Side-chain substitutions in a minibinder against a HIT family hydrolase

The starting design is a 74-residue minibinder that sets a helix against a helix of its target, a HIT family hydrolase from Bacillaceae, and runs a strand alongside one of the target's strands.

Target sequence: MFMDDCLGCRLAHKSEPVFIIYENNLISCILDHDPFGEGHVLILPKKHAEELTDLDEESAVAVFRAAQHLSTVIKRLYKPDGITLCQKRGIFNDLNHFHLHVIPRRQRQPFAAFFAEDAVLGNEETKRRLPLTQRELASALMLIQKES

Starting binder sequence: SRLRLVRESDDPPPDDEFAFDPDNVELVERAFRQLPADVIVAANPLPGGDPGTVRVAALDPETGKWQLYELDLD

Predicted starting complex, target first:
Amino acid sequence: MFMDDCLGCRLAHKSEPVFIIYENNLISCILDHDPFGEGHVLILPKKHAEELTDLDEESAVAVFRAAQHLSTVIKRLYKPDGITLCQKRGIFNDLNHFHLHVIPRRQRQPFAAFFAEDAVLGNEETKRRLPLTQRELASALMLIQKES
Amino acid sequence: SRLRLVRESDDPPPDDEFAFDPDNVELVERAFRQLPADVIVAANPLPGGDPGTVRVAALDPETGKWQLYELDLD
């Protein structure tokens, strides 16, 4: 069920301003607006589900297939030291809508900072670059994906 | 499936344990689906271990402690 007050649903359907880089009938991939690193992506199913276990199999496969493709593209474009996948549930999921984080990592940026409430995530330049990052990732994903 | 708590710590697991290998995406999905923790960050197969066994890092939000699990997906 779509919930009128579900921010996650509105983000997945582009009813809120987003930096969308890819979408299909099942999912939307958008940039995190407070990125941990350049290329930090959120993958949201278009169906409302609070947790992964609530999500139908086809949508879950689409989410994780997108994570696989994004990992490849992010590594090629931004050359992070690694990629971390992360999910947050319950009160740590501020959208109350399942989403998968695809997080580029640097050795000099401890991952614990991602969970610190008062931490300064990423840098202001990465935030400023979001419109460019959107174009770069969208273009690279179009070149890799033949069809769904 | 079998779940075994291996370690609990105030510190997060080492950064190299969070690295995602896209060849393991199906194992990662199964692990993320099966583990009941509120925050799940990594699932990797054990080097040289059984094919269906993964290592998963999770955060217990009430204690603030990191938990490292071995999860047998079969």
């Amino acid at each position: 069920m779509f919930m009128d007050d579900c921010l996650g649903c509105r983000l997945a359907h582009k009813s809120e301003p987003v930096f969308i880089i890819y979408e299909n009938n099942l999912i939307s991939c958008i940039l995190d607006h407070d990125p941990f690193g350049e290329g930090h992506v959120l993958i949201l199913p278009k169906k409302h589900a609070e947790e992964l276990t609530d999500l139908d199999e086809e949508s879950a496969v689409a989410v994780f297939r997108a994570a696989q493709h994004l990992s490849t593209v992010i590594k090629r474009l931004y050359k992070p030291d690694g990629i971390t996948l992360c999910q947050k549930r319950g009160i740590f999921n501020d959208l109350n809508h399942f989403h998968l984080h695809v997080i580029p990592r640097r050795q000099r940026q401890p991952f614990a900072a991602f969970f610190a409430e008062d931490a300064v995530l990423g840098n202001e330049e990465t935030k400023r670059r979001l419109p460019l990052t959107q174009r770069e990732l969208a273009s690279a994903l179009m070149l890799i994906q033949k069809e769904s | 499936s079998r779940l075994r708590l291996v370690r609990e710590s105030d510190d997060p697991p080492p950064d190299d344990e969070f690295a995602f290998d896209p060849d393991n995406v199906e194992l990662v999905e199964r692990a993320f689906r099966q583990l009941p923790a509120d925050v799940i960050v990594a699932a990797n197969p054990l080097p040289g271990g059984d094919p269906g066994t993964v290592r998963v890092a999770a955060l217990d939000p009430e204690t603030g402690k990191w938990q490292l699990y071995e999860l047998d997906l079969d």

On the binder's helix, Val25, Glu29 and Phe32 gather around target Phe64, while binder Ile40 pairs backbone to backbone with target Gln87. The binder's loops reach target Arg89, Phe92 and Arg105. Every structure and every effect on binding described here is computed, not measured. All substitutions are in the binder, and each mutant is compared with the parent sequence, meaning the best design so far.

1. Is L71A with D72E likely to hurt the interaction with the target? No, predicted binding stays about the same, and the parent sequence is kept. Neither position holds a steady contact before or after. Elsewhere, the backbone hydrogen bond with target Ile83 passes from binder Phe20 to binder Asn44, so some modelled contacts can change with little net effect.

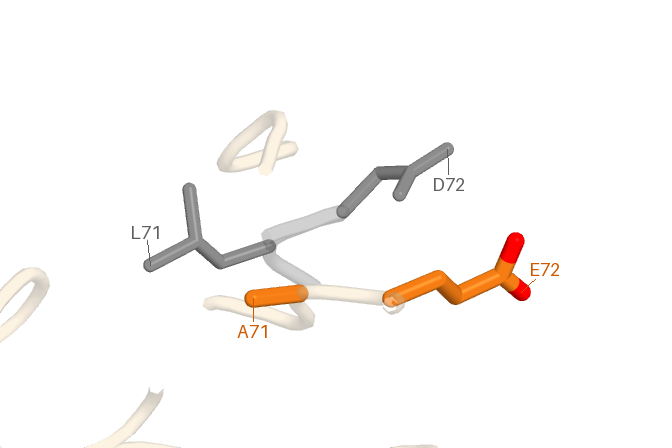
L71A and D72E, with old side chains in gray and new ones in orange; target residues, blue in other close-ups, are too distant to appear. In every panel, a dashed line is a polar contact in that particular model; the text follows the consensus of the predictions, so the two can differ.

2. Does the mutant with E29A and F32P represent an improvement in binding? No, a large regression is predicted. In the parent sequence both positions touch target Phe64, and binder Phe32 also reaches target Leu85, Cys86, Gln87 and Leu100. The mutant cannot be placed reliably. Proline removes the aromatic ring and tends to disrupt helices, a plausible cause, though E29A may contribute.

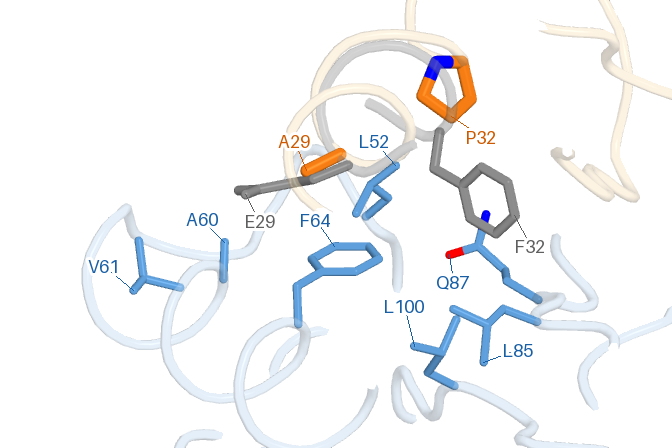
F32P and E29A near target Leu52, Phe64, Leu85 and Leu100.

3. Is D15G with F32I worth pursuing? No, it is predicted to bind far worse, and its position on the target is uncertain. Glycine cannot form the salt bridge that binder Asp15 makes with target Arg105. Isoleucine is hydrophobic, but may fill the space beside target Phe64 less well than a flat ring. Either loss could matter.

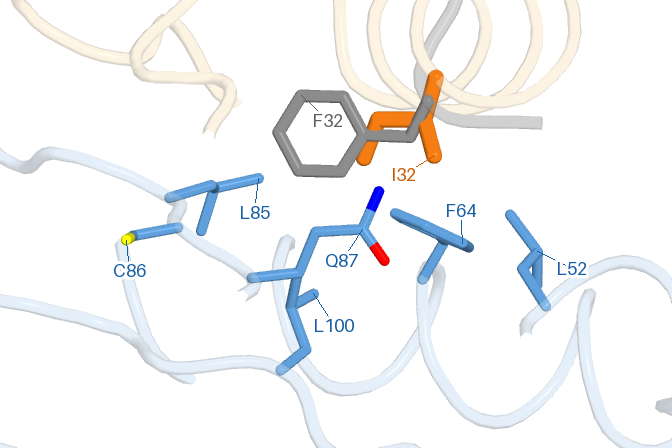
F32I among target Phe64, Leu85, Gln87 and Leu100.

4. Would F18I with V25Q weaken the interaction? Yes, it is expected to. Binder Phe18 has a backbone hydrogen bond to target Thr84, whereas Ile18 has no lasting contact. Binder Val25 rests against target Phe64 and Gln68; glutamine stays on Phe64 and bonds to its backbone but leaves Gln68. The new polar contact may not repay these losses.

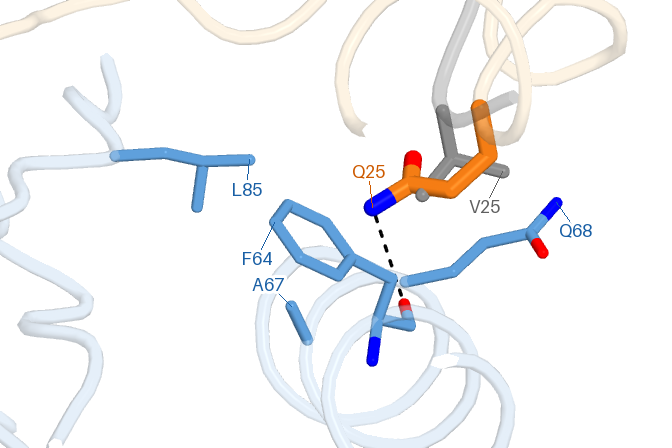
V25Q beside target Phe64, Ala67 and Gln68.

5. Does F20L with I40V improve binding? No, the prediction is a step backward. Binder Phe20 lies against target Ser71, Ile83 and Leu85, while leucine sits instead by target Ala67 and Gln68. Binder Val40 preserves the packing and backbone pairing with target Gln87. This points toward the missing ring, although the substitutions are not tested separately.

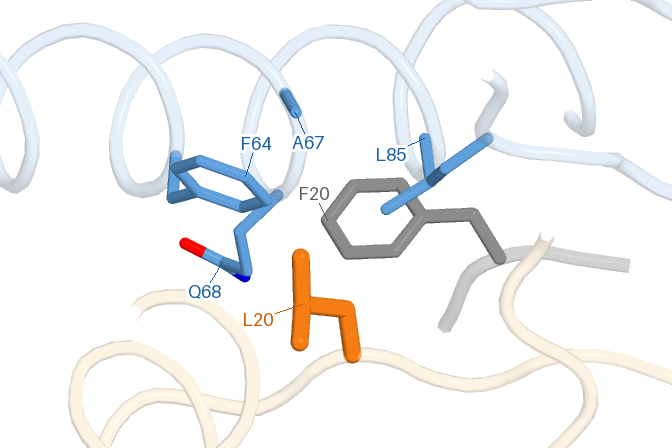
F20L with target Phe64, Ala67, Gln68 and Leu85.

6. Is the mutant carrying A19F and P61V worth taking further? No, its computed binding is worse. Binder Ala19 only grazes target Ile83, and phenylalanine adds packing against target Gly82 and Arg105. Binder position 61 meets target Phe92 as either proline or valine. These contacts do not explain the decline.

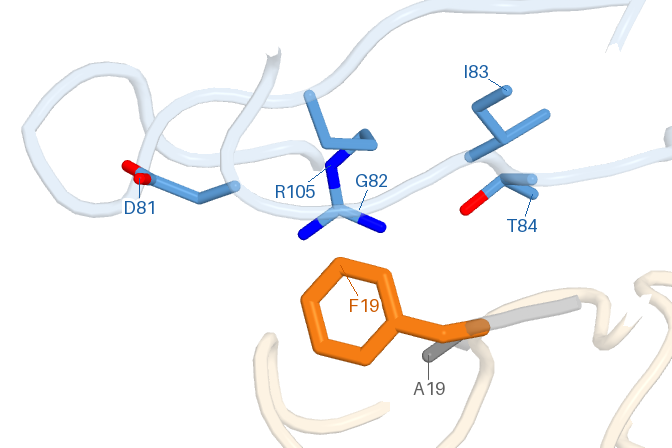
A19F near target Gly82, Ile83 and Arg105.

7. Is F20I with D21H likely to harm the interaction? Yes, weaker binding is predicted. Binder Ile20 keeps target Leu85 and picks up Gln68, but loses target Ser71 and Ile83. Binder His21 merely brushes target Gln68, where aspartate had no steady partner. As with leucine, an aliphatic side chain seems an imperfect stand-in for binder Phe20.

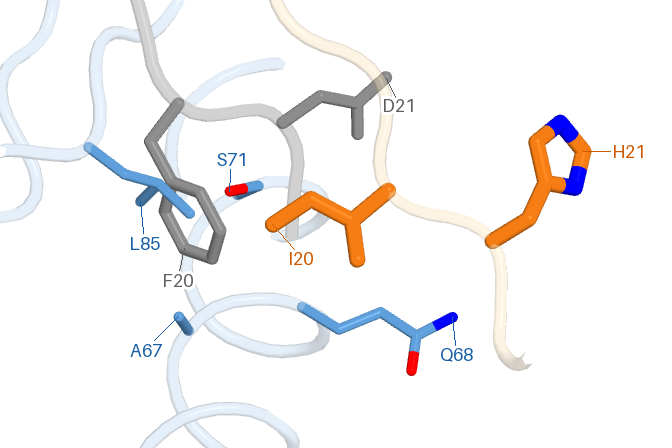
F20I and D21H beside target Gln68, Ser71 and Leu85.

8. Does P12M with V41A represent an improvement? Yes, it is predicted to bind better, and both substitutions enter the parent sequence. Binder Pro12 touches target Ala112, whereas methionine reaches target Phe111. On the binder's strand, Ala41 gives up valine's packing on target Cys86 and Phe111 and pairs with the backbone of target Gln87. Perhaps the smaller residue lets the strands settle together while methionine takes over the aromatic contact, but neither can be credited alone.

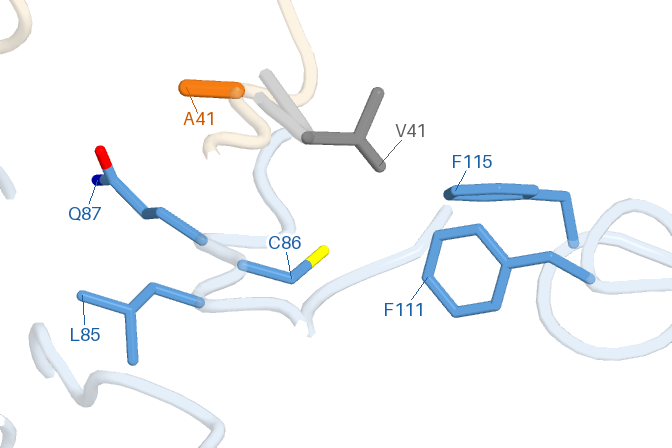
V41A next to target Cys86, Gln87 and Phe111.

9. Is F18I with F32H worth pursuing for binding? No, it is modelled to bind far worse. Binder position 18 now has no steady contact with either side chain. Binder His32 still meets target Phe64 and also contacts Gln87, but loses phenylalanine's contact with target Leu100. A smaller, polar ring probably suits this hydrophobic pocket poorly.

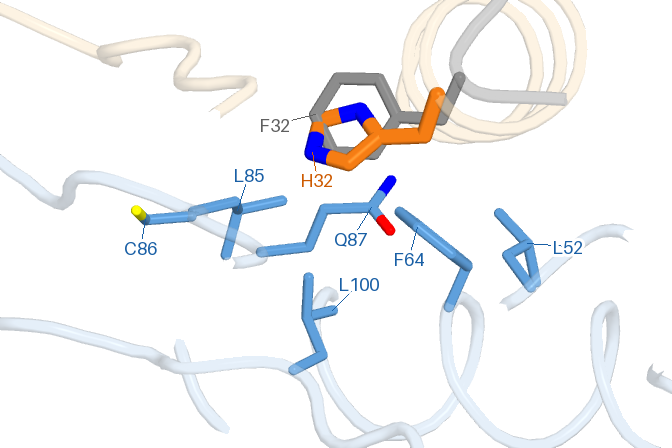
F32H among target Phe64, Gln87 and Leu100.

10. Should I40L with A42Q be expected to hurt binding? Yes, the predicted loss is large. Binder Ile40 now nestles against target Lys88, Phe92 and Phe115, and binder Ala42 skims the target strand from Thr84 to Cys86. Leucine favors strands less than isoleucine does, and glutamine might crowd the pairing, but without a reliable placement of the mutant both ideas are conjecture.

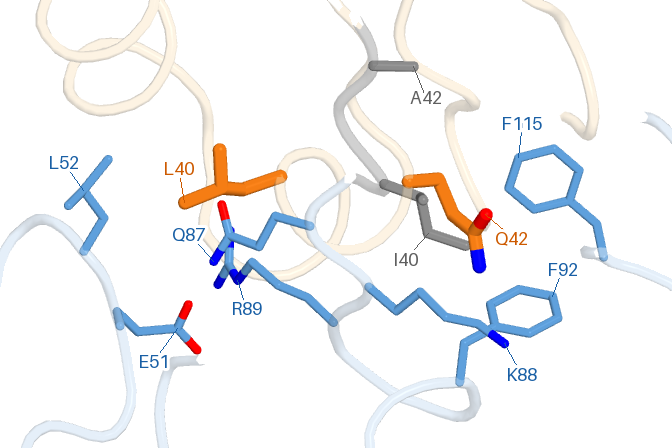
I40L and A42Q overlaid on the parent sequence's pose, near target Gln87, Lys88, Phe92 and Phe115.

11. Is the mutant with A43W and P45Q an improvement? No, a regression is predicted. Binder Ala43 pairs with the backbone of target Leu85; tryptophan loses that bond and leans on target Arg105. Binder Gln45 gives up proline's packing on target Ile83 for glancing contact with Lys75 and Asp81. The added bulk may disturb the fit between the strands.

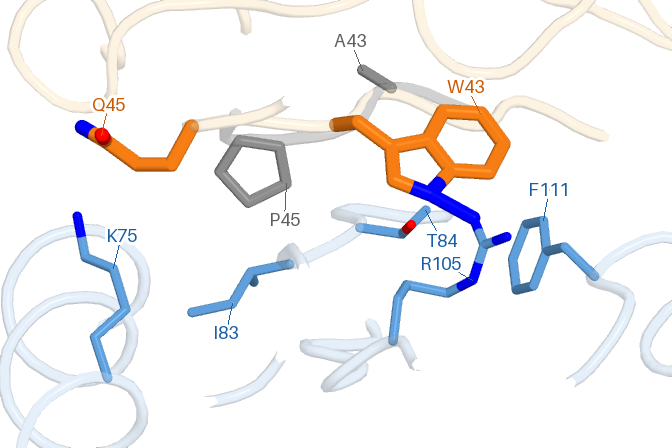
A43W and P45Q with target Lys75, Ile83 and Arg105.

12. Does E29Q with F32N merit further work? No, it is expected to bind far worse, and no dependable bound arrangement emerges. In the parent sequence, binder Glu29 lies on target Ala60 and Phe64, and binder Phe32 on target Phe64 and Leu100. Small, polar asparagine is the likelier culprit, since every mutant replacing binder Phe32 fares much worse, though each carries a second change.

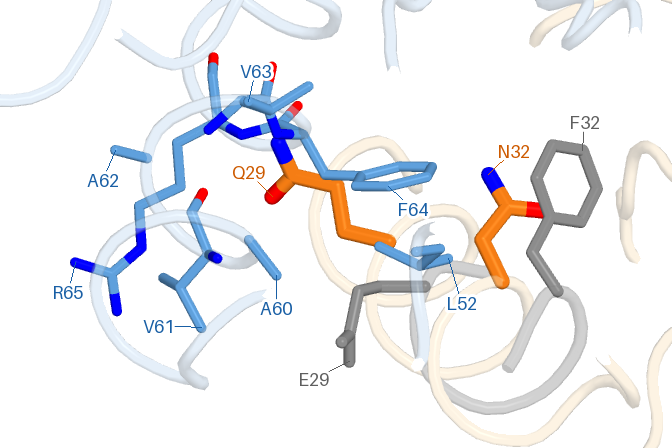
F32N and E29Q overlaid on the parent sequence's pose, by target Leu52, Ala60 and Phe64.

13. Is V25A with A41S likely to hurt the interaction? Yes, modelled binding falls. Binder Ala25 scarcely reaches target Phe64 and Gln68, which valine packs against. Binder Ser41 keeps the backbone pairing with target Gln87 and adds a hydrogen bond to it. The lost packing may outweigh that bond, or the hydroxyl may be costly to bury.

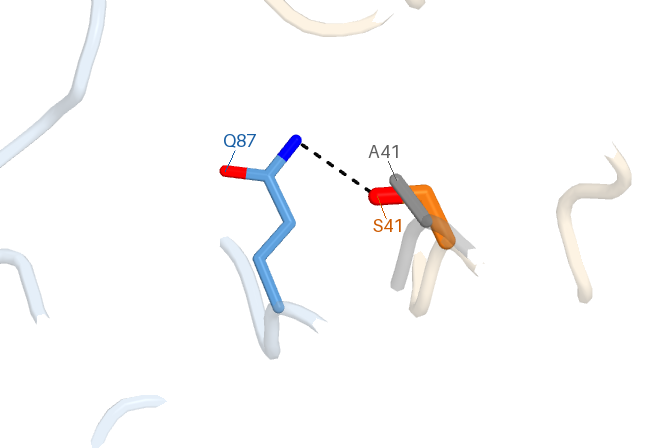
A41S beside target Gln87.

14. Does P36I with D38V make a better binder? No, the prediction is much worse, with no trustworthy placement. The backbone of binder Pro36 hydrogen-bonds to target Arg89, which binder Asp38 lightly touches. Replacing a rigid proline and an acid with branched hydrophobic residues could reshape this loop and remove a favorable charge near the arginine.

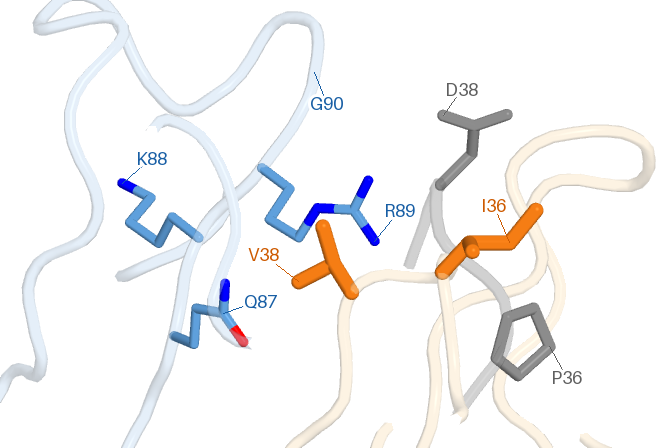
D38V and P36I overlaid on the parent sequence's pose, near target Lys88, Arg89 and Gly90.

15. Is E26D with E29L worth pursuing? Yes, it is predicted to bind better, and both substitutions join the parent sequence. Binder Glu26 has no steady partner, but the shorter aspartate forms a salt bridge with target Arg65. Binder Leu29 retains glutamate's contacts with target Ala60 and Phe64 and adds Leu52 and Val61, a nonpolar patch that plausibly prefers leucine. Binder Arg33 also gains a salt bridge with target Glu57. Either substitution, or both, could account for the gain.

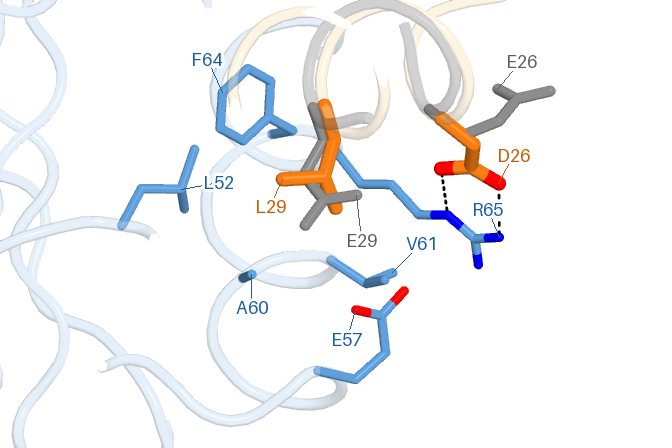
E29L and E26D facing target Leu52, Ala60, Val61, Phe64 and Arg65.

16. Would V25R with R33T damage the interaction? Yes, a large loss is predicted. Binder Arg25 hydrogen-bonds to target Gln68, but loses valine's contact with target Phe64 and brings positive charge close to target Arg65. Binder Thr33 still touches target Leu52, yet lacks arginine's bonds to the target backbone at Leu52 and Leu55 and its salt bridge with Glu57. The binder shifts, and its Asp26 loses its salt bridge too. Repulsion and lost anchoring may both contribute.

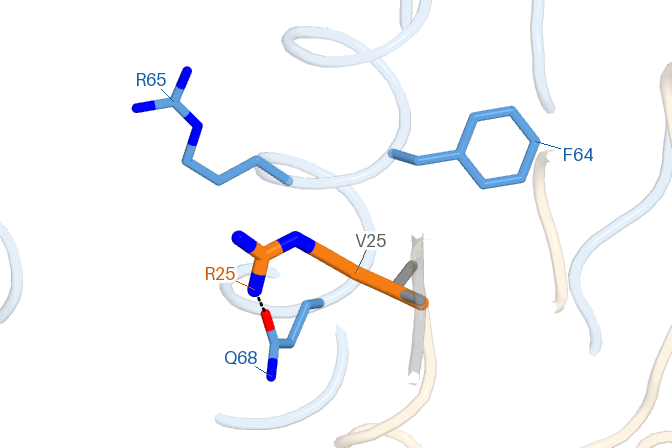
V25R beside target Phe64, Arg65 and Gln68.

17. Does D26E with N44E represent an improvement in binding? No, the computed result is a regression. Binder Glu26 hardly reaches target Arg65, so aspartate's salt bridge disappears. Binder Glu44 trades asparagine's contacts with target Thr84 for a salt bridge with target Lys75 and hydrogen bonds to the backbone of target Ile83. The binder shifts, and the new bonds apparently fail to make up for those lost.

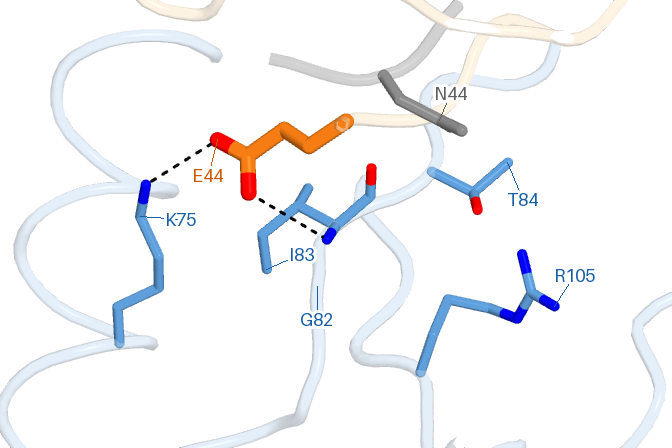
N44E near target Lys75, Ile83 and Thr84.

The best design overall is mutant 15, which carries P12M, E26D, E29L and V41A. It is predicted to bind far better than the starting design, and its interface is modelled with confidence.

Final binder sequence: SRLRLVRESDDMPPDDEFAFDPDNVDLVLRAFRQLPADVIAAANPLPGGDPGTVRVAALDPETGKWQLYELDLD

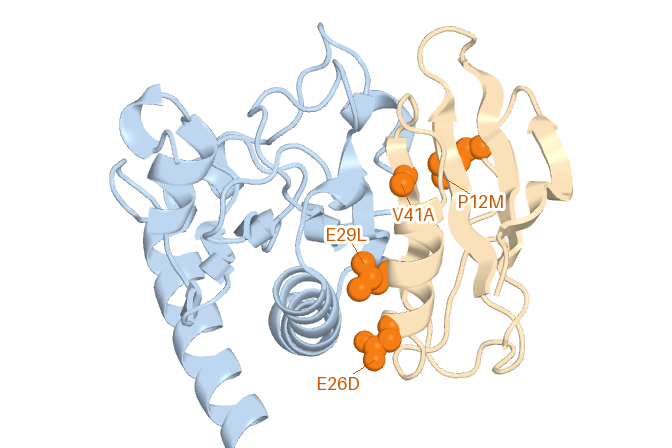
The whole final complex, with the target in pale blue, the binder in pale orange and the side chains that differ from the start as orange spheres.

Against this target, the predictions favor a hydrophobic helix face around target Phe64, built from binder Val25, Val28, Leu29 and, apparently above all, the aromatic Phe32. Complementary charges belong at its edges, with binder Asp26 meeting target Arg65 and binder Arg33 meeting target Glu57 and the nearby backbone.

They also favor a binder strand with small residues, Ala41 and Ala43, pairing with target Gln87 and Leu85. Beside these, binder Ile40 packs against target Phe92 and Phe115, and binder Asn44 hydrogen-bonds to target Thr84. In the binder's loops, the preferred arrangement has Met12 on target Phe111, an acidic Asp15 by target Arg105, an aromatic Phe20 on target Leu85, and Pro36 by target Arg89.

Because the substitutions come in pairs, these individual preferences are inferences. With that limit, the predictions argue against replacing binder Phe20 or Phe32, putting a tiny, polar or positive side chain at binder position 25, adding bulk along the paired strand, or placing branched hydrophobic residues at binder positions 36 and 38.